# Fitting an antibody Fv to an archaeal winged helix-turn-helix

The site on this archaeal winged helix-turn-helix protein poses a mixed chemical problem. Aromatic and aliphatic side chains lie among lysines and arginines, across helices and loops, so a binder has to cover nonpolar surface while leaving charges and backbone groups solvated or paired.

Target sequence: MHDYSDEELKAHMLYKLARKNRWGGKHTELINVRSALPKEQRHHAERLAKELADAGFLTWLKKTGQIHVSLQSGRRQEIVGFVEKYLGKQYW

Starting Fv: VH: QVQLQQSGSEMARPGASVKLPCKASGDGFYKSIFHWVKQRHGHGPEWIGNIYIFNEEANYAEKFKNKVTLTVDRSSRTVYMHLSRLTSEDSAVYYCTRKFFTDPRTYWGQGTSLTVSS VL: DILMTQTPLSLPVSLGDQASISCRSSQNVLNFIGRNMLEWYLQRPGQSPKLLIYKGSNRTSGVPDRFSGSGSGTDFTLKISRVEAEDLGIYYCFQDLEIPYTFGGGTKLEIK

Predicted structure:
Amino acid sequence: MHDYSDEELKAHMLYKLARKNRWGGKHTELINVRSALPKEQRHHAERLAKELADAGFLTWLKKTGQIHVSLQSGRRQEIVGFVEKYLGKQYW
Amino acid sequence: QVQLQQSGSEMARPGASVKLPCKASGDGFYKSIFHWVKQRHGHGPEWIGNIYIFNEEANYAEKFKNKVTLTVDRSSRTVYMHLSRLTSEDSAVYYCTRKFFTDPRTYWGQGTSLTVSS
Amino acid sequence: DILMTQTPLSLPVSLGDQASISCRSSQNVLNFIGRNMLEWYLQRPGQSPKLLIYKGSNRTSGVPDRFSGSGSGTDFTLKISRVEAEDLGIYYCFQDLEIPYTFGGGTKLEIK
């Protein structure tokens, strides 16, 4: 059983959104971000996404009871820096 | 030392299924992305799909979505490619490759030669 | 799908010659941080492909400096400054910007 820190989990969530080109108006449902986490830690996804939104890294859009998120386009360098800090230099 | 062990040869009949192993050694298994590549004799390589070990999420080229399933057994550090409804078009060498999040290293298995014949 | 077009299909050389292989993509392969998602592979007869160049221009560890990759966006070149016998085989370019990832058709480097 491997139990990753909140920071590592957040970094993987940001990585998935970046790799799927989900910036600005290109929203995706939170469930698609939840699957970036290991199965045993997926229950943290909404809390972690909200913390990322509060930190200014994600947009947060509620449509018909579903949460949609995207990466803040103006924070690219900070988002890349966060991912690299916790996951190491990315191979993209 | 990082190595990828694949079976050398597999034989199958049309309509059957096979499960091709790719056993990984060395560190960094949970920081790895495994890709699979098909190469028919006399042709160039063709990307099939990949699997992220961190979350076991798999992605496939559209043409392989209904042919291939990628899975991982974490305890044996083995990635499997499942091929179903085999035809002669599936006869090829299948390579597994391993990439890491943290560095540019790419490792290739020796390939499994699959022969599908009646 | 991004199509990868290599030229020439066959490149006969003498040992010691310079060789140049072109790869053109049907779409720009720069990612959002400005990296070219373009790799070069060599496949020697009977062997697995071997990664030579990643991100358009970076040599992997153990690849001699006679290999150089250049270009950006849609137009890429692999050069070998002095061909040696171990360099013979088929060269492939490969994009990993978007699924499905795709290889070029190959360029066979062979002795005249």

All structures and binding changes here are computed, not measured in the lab. Numbering is sequential along each chain and follows no antibody scheme. Binder residues carry VH or VL, and residues without a prefix belong to the target.

In the starting model, VH Phe54 lies against Tyr4, His12 and Pro38, while VH Phe101 meets His12 and Tyr15. VL Phe32 sits among Ala18, Trp23, Val80 and Trp92. This design is the first running best.

## Round 1: VH N55F and VH D103Y

The VH N55F, VH D103Y variant is predicted to lose affinity. In CDR-H2, VH Asn55 hydrogen bonds to the backbone of Ser35 and Ala36. Phenylalanine cannot do that, and leans on His12, Ala36 and Pro38. The pose shifts and VH Phe54 loses Pro38, suggesting that the neighboring rings compete. VH Tyr103, in CDR-H3, only grazes Tyr91.

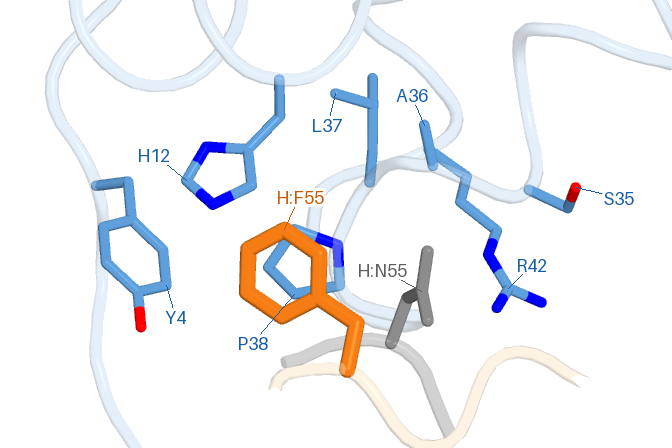
VH N55F, with the old side chain gray, the new one orange, and target residues including Ser35, Ala36 and Pro38 blue. Only one of the repeated predictions is pictured each time, with dashes for its possible hydrogen bonds; the text follows the consensus of the predictions, so the two can differ.

## Round 2: VH N55Q and VL R35Q

VH N55Q with VL R35Q leaves the modelled hold on the target looser than the running best's. VH Gln55 keeps the amide and still touches Ala36, but the backbone hydrogen bonds disappear, perhaps because the extra methylene misplaces it. In CDR-L1, VL Gln35 retains little of the arginine's contact with Trp92, and VL Asn31 and VL Met37 lose their interactions with that residue. Either mutation could be responsible.

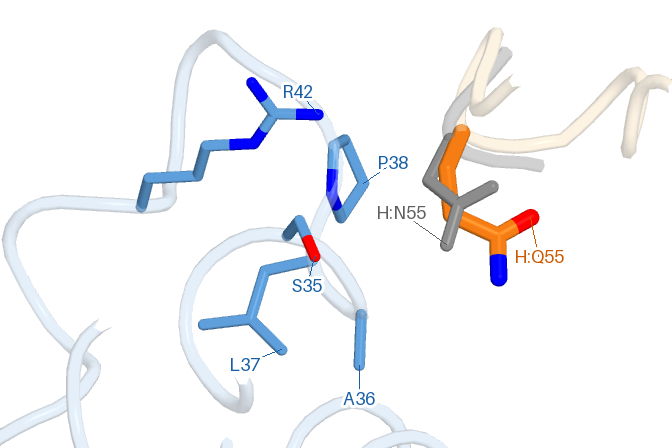
VH N55Q beside Ser35, Ala36 and Leu37.

## Round 3: VH N55E and VL Y54I

Were the binder to take on VH N55E and VL Y54I, the predicted result would be a large loss of binding. Glutamate cannot donate hydrogen bonds as VH Asn55 can, and the framework residue VL Tyr54 has no stable target contact beforehand. The variant cannot be placed reliably on the target, so the structural cause stays open.

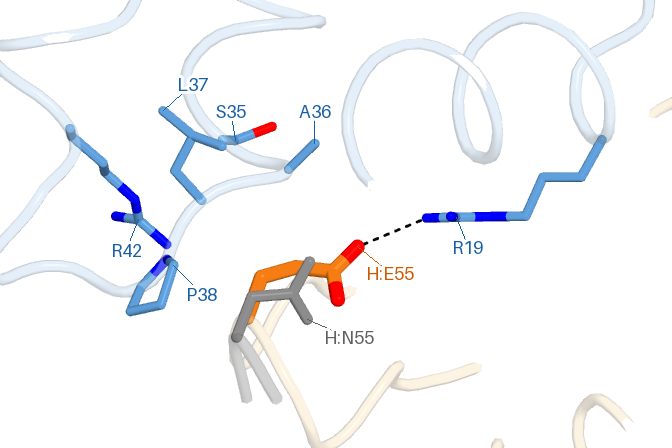
VH N55E with Arg19, Ser35 and Ala36.

## Round 4: VH K99F

VH K99F appears inconsequential for predicted binding. VH Lys99, in CDR-H3, rests against Tyr91, whereas phenylalanine finds no lasting partner. That contact therefore seems to contribute little, and the running best stays as it is.

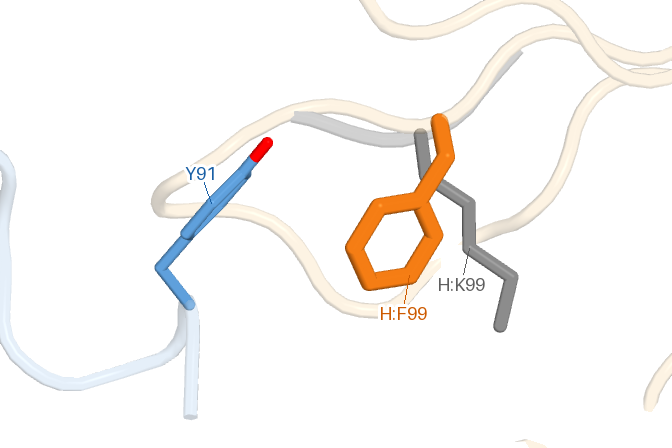
VH K99F with Tyr91.

## Round 5: VH N55W and VH K99V

Here's what VH N55W and VH K99V do to this binder: they lower its computed affinity. The indole trades asparagine's backbone hydrogen bonds for a surface spanning Tyr15, Lys16, Arg19 and Ala36. The Fv moves, and VH Phe54 comes away from Tyr4 and Pro38. VH Val99 gives up Tyr91, but that loss is tolerated in round 4, making tryptophan the likelier cause.

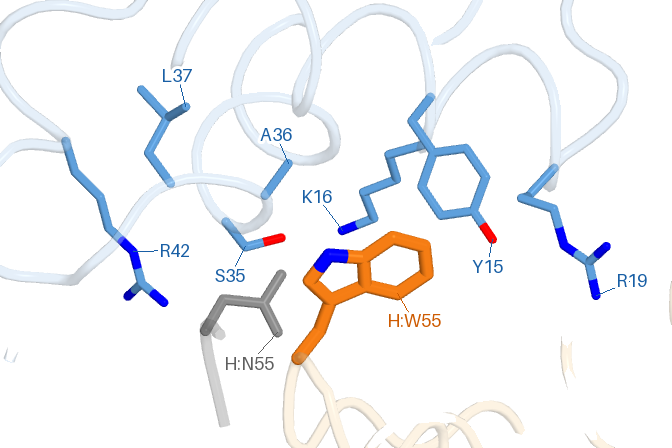
VH N55W with Tyr15, Lys16, Arg19 and Ala36.

## Round 6: VH F54L

Predicted affinity following VH F54L decreases sharply against the running best. Leucine keeps His12 but loses Tyr4 and Pro38, and in the shifted pose VH Phe101 separates from His12. This single mutation suggests that hydrophobicity alone is insufficient here: spanning these residues seems to take a broad, flat ring.

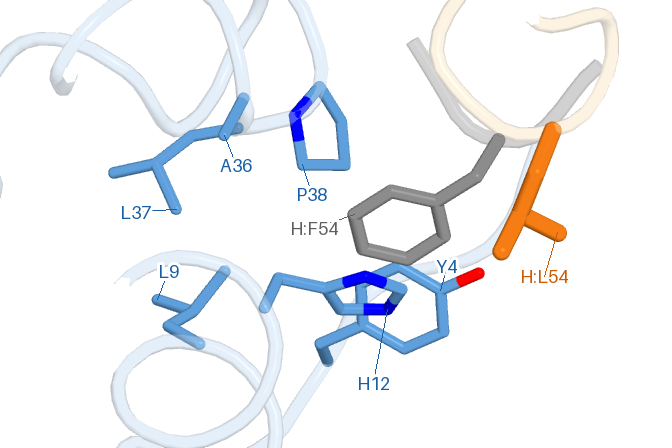
VH F54L among Tyr4, His12 and Pro38.

## Round 7: VH Y52F and VL R35I

The VH Y52F, VL R35I variant is expected to keep about the same affinity. Removing the hydroxyl from VH Tyr52 in CDR-H2 costs a hydrogen bond to Arg19, but the ring stays on Tyr15 and adds Tyr91. VL Ile35 covers Trp92 as the arginine does, so that contact apparently needs no charge. Neither mutation is carried forward.

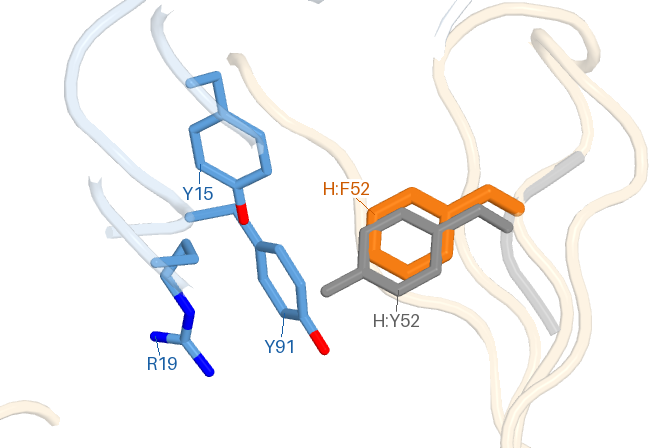
VH Y52F with Tyr15, Arg19 and Tyr91.

## Round 8: VH T102N

VH T102N leaves the binder's predicted hold tighter. In CDR-H3, threonine skims Leu87 and Gly88, and asparagine extends that light touch to Lys89 and Tyr91. VL Lys55 also gains a hydrogen bond to the Tyr91 backbone. With such faint direct contacts, the benefit may come from how the target's C-terminal loop settles. This becomes the running best.

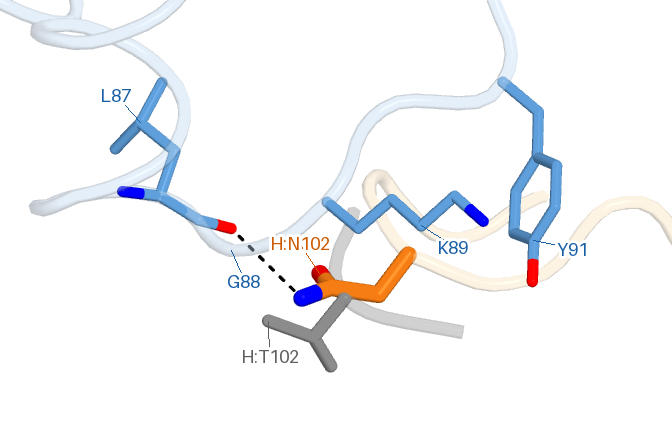
VH T102N near Leu87, Gly88, Lys89 and Tyr91.

## Round 9: VH D103E and VL F32Y

Adding VH D103E and VL F32Y would bring a loss of binding, by the prediction. VH residue 103 brushes Tyr91 either way, and VL Tyr32 preserves the phenylalanine's contacts with Ala18, Trp23, Arg76, Val80 and Trp92. Elsewhere, VH Glu57 switches its salt bridging from Lys16 to Arg19 and Lys20, and VL Lys55 loses its bond to the Trp92 backbone. Burying a hydroxyl could be costly, but the local contacts do not explain the result.

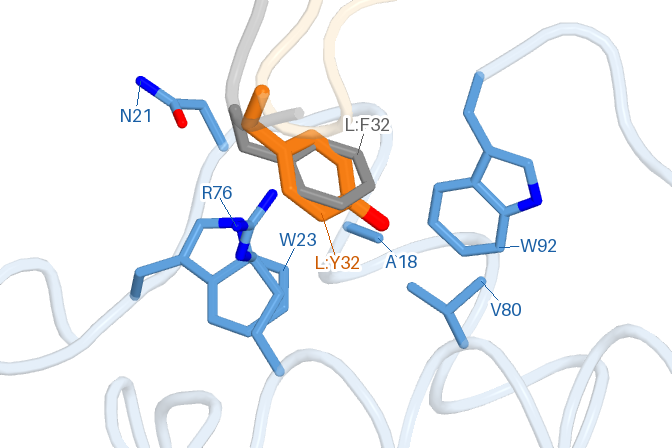
VL F32Y among Ala18, Trp23, Val80 and Trp92.

## Round 10: VH N55S and VH N102S

VH N55S with VH N102S appears beneficial to modelled binding. VH Ser55 gives up the hydrogen bonds to Ser35 and Ala36, nestles against Ala36 and Leu37, and keeps a backbone bond to Arg42. VH Ser102 lightly touches Leu87 and Gln90. VH Phe54 now reaches Leu9, so a smaller neighbor may let it seat better, although the serines' contributions cannot be separated. Both enter the running best.

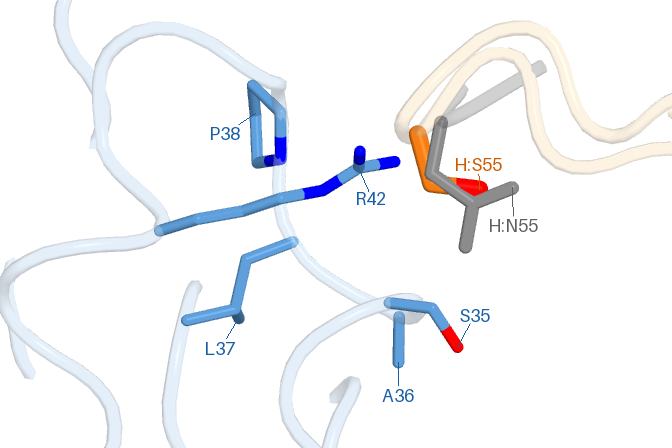
VH N55S beside Ala36, Leu37 and Arg42.

## Round 11: VH S55Y and VL R35G

Here's what VH S55Y and VL R35G do: they greatly lower predicted affinity. Tyrosine hydrogen bonds to His12 and reaches Tyr15, but loses serine's Leu37 and Arg42 contacts. The binder shifts and VH Phe54 leaves Leu9 and Pro38, echoing the earlier aromatic substitutions. Glycine also removes the bond that VL Arg35 now makes to the Lys89 backbone, and may loosen CDR-L1.

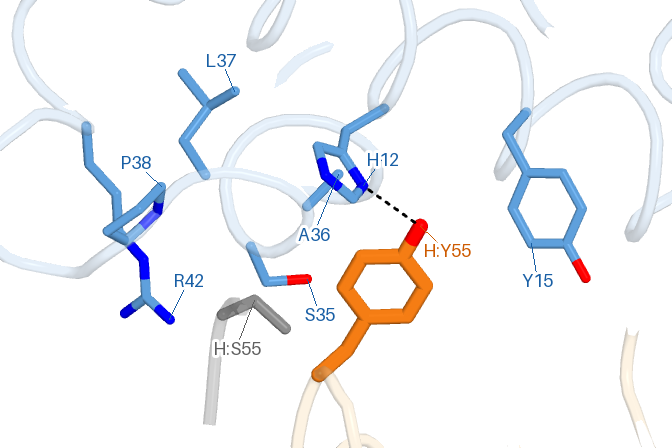
VH S55Y with His12, Tyr15, Ala36 and Pro38.

## Round 12: VH S55E and VH F101Y

Computed affinity following VH S55E and VH F101Y falls far below that of the running best. Glutamate forms a salt bridge with Arg19 but abandons Leu37 and Arg42. VH Tyr101 keeps Tyr15, loses His12 and Leu87, and moves its backbone pairing from Gln90 to Tyr91. The whole pose changes, and the new ion pair apparently cannot repay the lost fit.

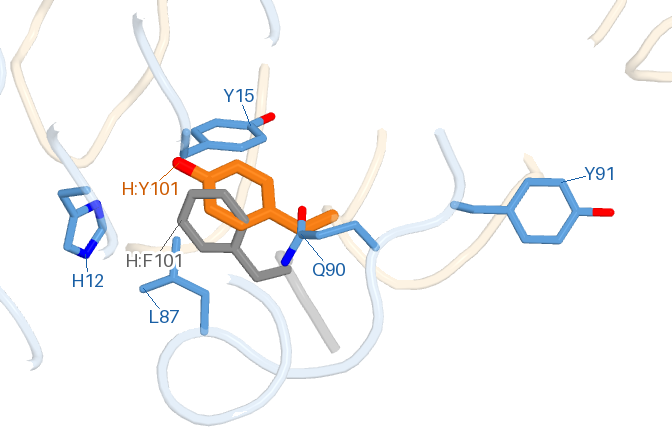
VH F101Y with His12, Tyr15, Leu87, Gln90 and Tyr91.

## Round 13: VL R35H and VL K55V

The VL R35H, VL K55V variant gains predicted affinity. Beforehand, VL Arg35 bonds to the Lys89 backbone, while VL Lys55 in CDR-L2 bonds to the Gln90 backbone and touches Trp92. Their replacements merely graze Tyr91, though VH Pro104 gains contact with Tyr91 and VL Phe32 with Arg76. The contacts give no clear explanation, but shedding positive charge near a basic site may help. Both mutations join the running best.

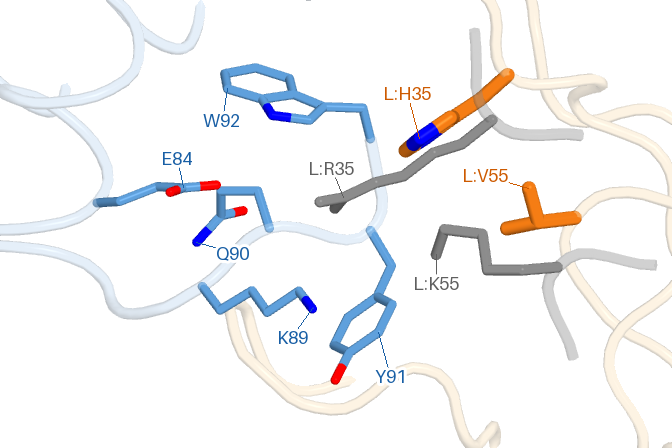
VL R35H and VL K55V near Lys89, Gln90, Tyr91 and Trp92.

## Round 14: VH P104K and VL M37Y

VH P104K with VL M37Y leaves the modelled hold looser. Lysine keeps proline's contact with Tyr91. In CDR-L1, VL Tyr37 stays on Trp92, adds a hydrogen bond to its backbone and reaches Arg19. These gains do not account for the outcome. Losing proline's restraint on CDR-H3, or adding a positive charge, might outweigh them.

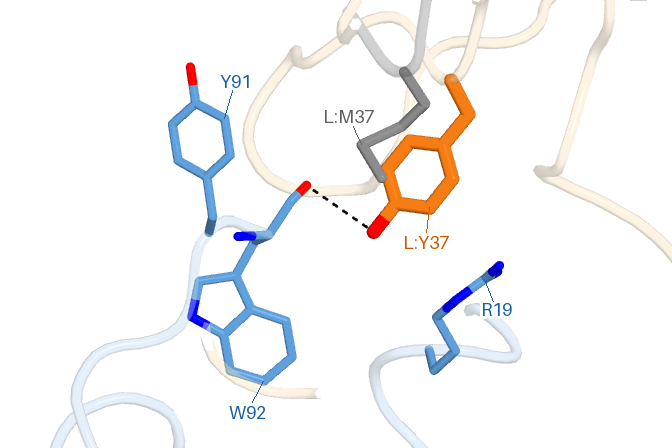
VL M37Y with Arg19, Tyr91 and Trp92.

## Round 15: VH S102R and VL F32H

Were the binder to take on VH S102R and VL F32H, binding would be expected to weaken. Arginine touches Gly88 just as serine does. VL His32, however, retains only Trp23, losing Ala18, Arg76, Val80 and Trp92. The smaller, more polar ring probably suits this largely nonpolar patch poorly, though the arginine's charge may also count.

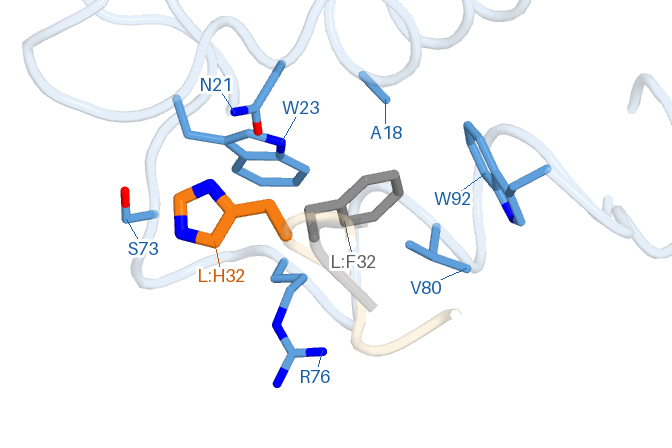
VL F32H with Ala18, Trp23, Arg76, Val80 and Trp92.

## Round 16: VH F54Y and VH S102N

VH F54Y with VH S102N appears to make little difference to predicted binding. Tyrosine preserves the ring's contacts with Tyr4, Leu9, His12 and Pro38 and adds Glu8, consistent with a site that accepts either ring. VH Asn102 lies against Gly88 as serine does. The running best is unchanged.

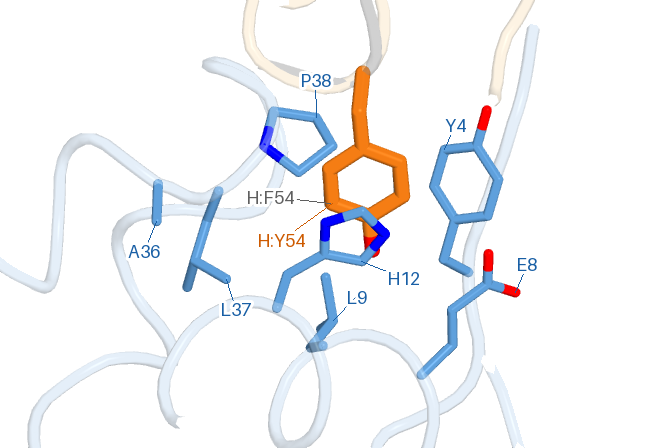
VH F54Y among Tyr4, Glu8, Leu9, His12 and Pro38.

## The design with VH N55S, VH T102S, VL R35H and VL K55V

The best design overall comes from round 13. It is predicted to bind far better than the start, and its interface is modelled with confidence.

Final Fv: VH: QVQLQQSGSEMARPGASVKLPCKASGDGFYKSIFHWVKQRHGHGPEWIGNIYIFSEEANYAEKFKNKVTLTVDRSSRTVYMHLSRLTSEDSAVYYCTRKFFSDPRTYWGQGTSLTVSS VL: DILMTQTPLSLPVSLGDQASISCRSSQNVLNFIGHNMLEWYLQRPGQSPKLLIYVGSNRTSGVPDRFSGSGSGTDFTLKISRVEAEDLGIYYCFQDLEIPYTFGGGTKLEIK

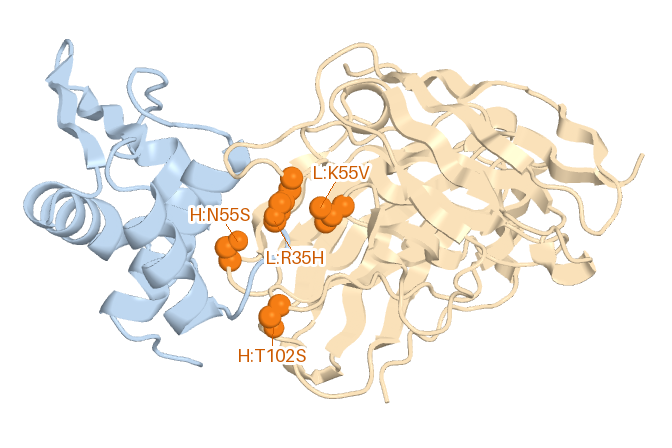
The final complex, with the target pale blue, the binder pale orange and side chains that differ from the start as orange spheres.

## What this target wants

The predictions favor an interface carried by aromatic rings: VH Phe54 against Tyr4, Leu9, His12 and Pro38; VH Phe101 against His12, Tyr15 and Leu87; and VL Phe32 among Ala18, Trp23, Arg76, Val80 and Trp92. Tyrosine seems acceptable at VH 54, where leucine is very costly. Phenylalanine is the safer choice at VH 101 and VL 32, although their replacements come only in paired mutations.

Around these rings, VH Pro104 and VL Tyr54 cover Tyr91, while VL Ile33 and VL Met37 cover Trp92. Acidic side chains answer the target's charges, with VH Glu57 pairing with Lys16 and VL Asp96 with Arg19.

The models prefer a small serine at VH 55, serine or asparagine at VH 102, and histidine with valine in place of the basic residues at VL 35 and VL 55. They argue against anything larger than asparagine at VH 55: every such variant fares worse, albeit always alongside a second mutation. Above all, they disfavor new contacts that come at the cost of unseating the aromatic anchors.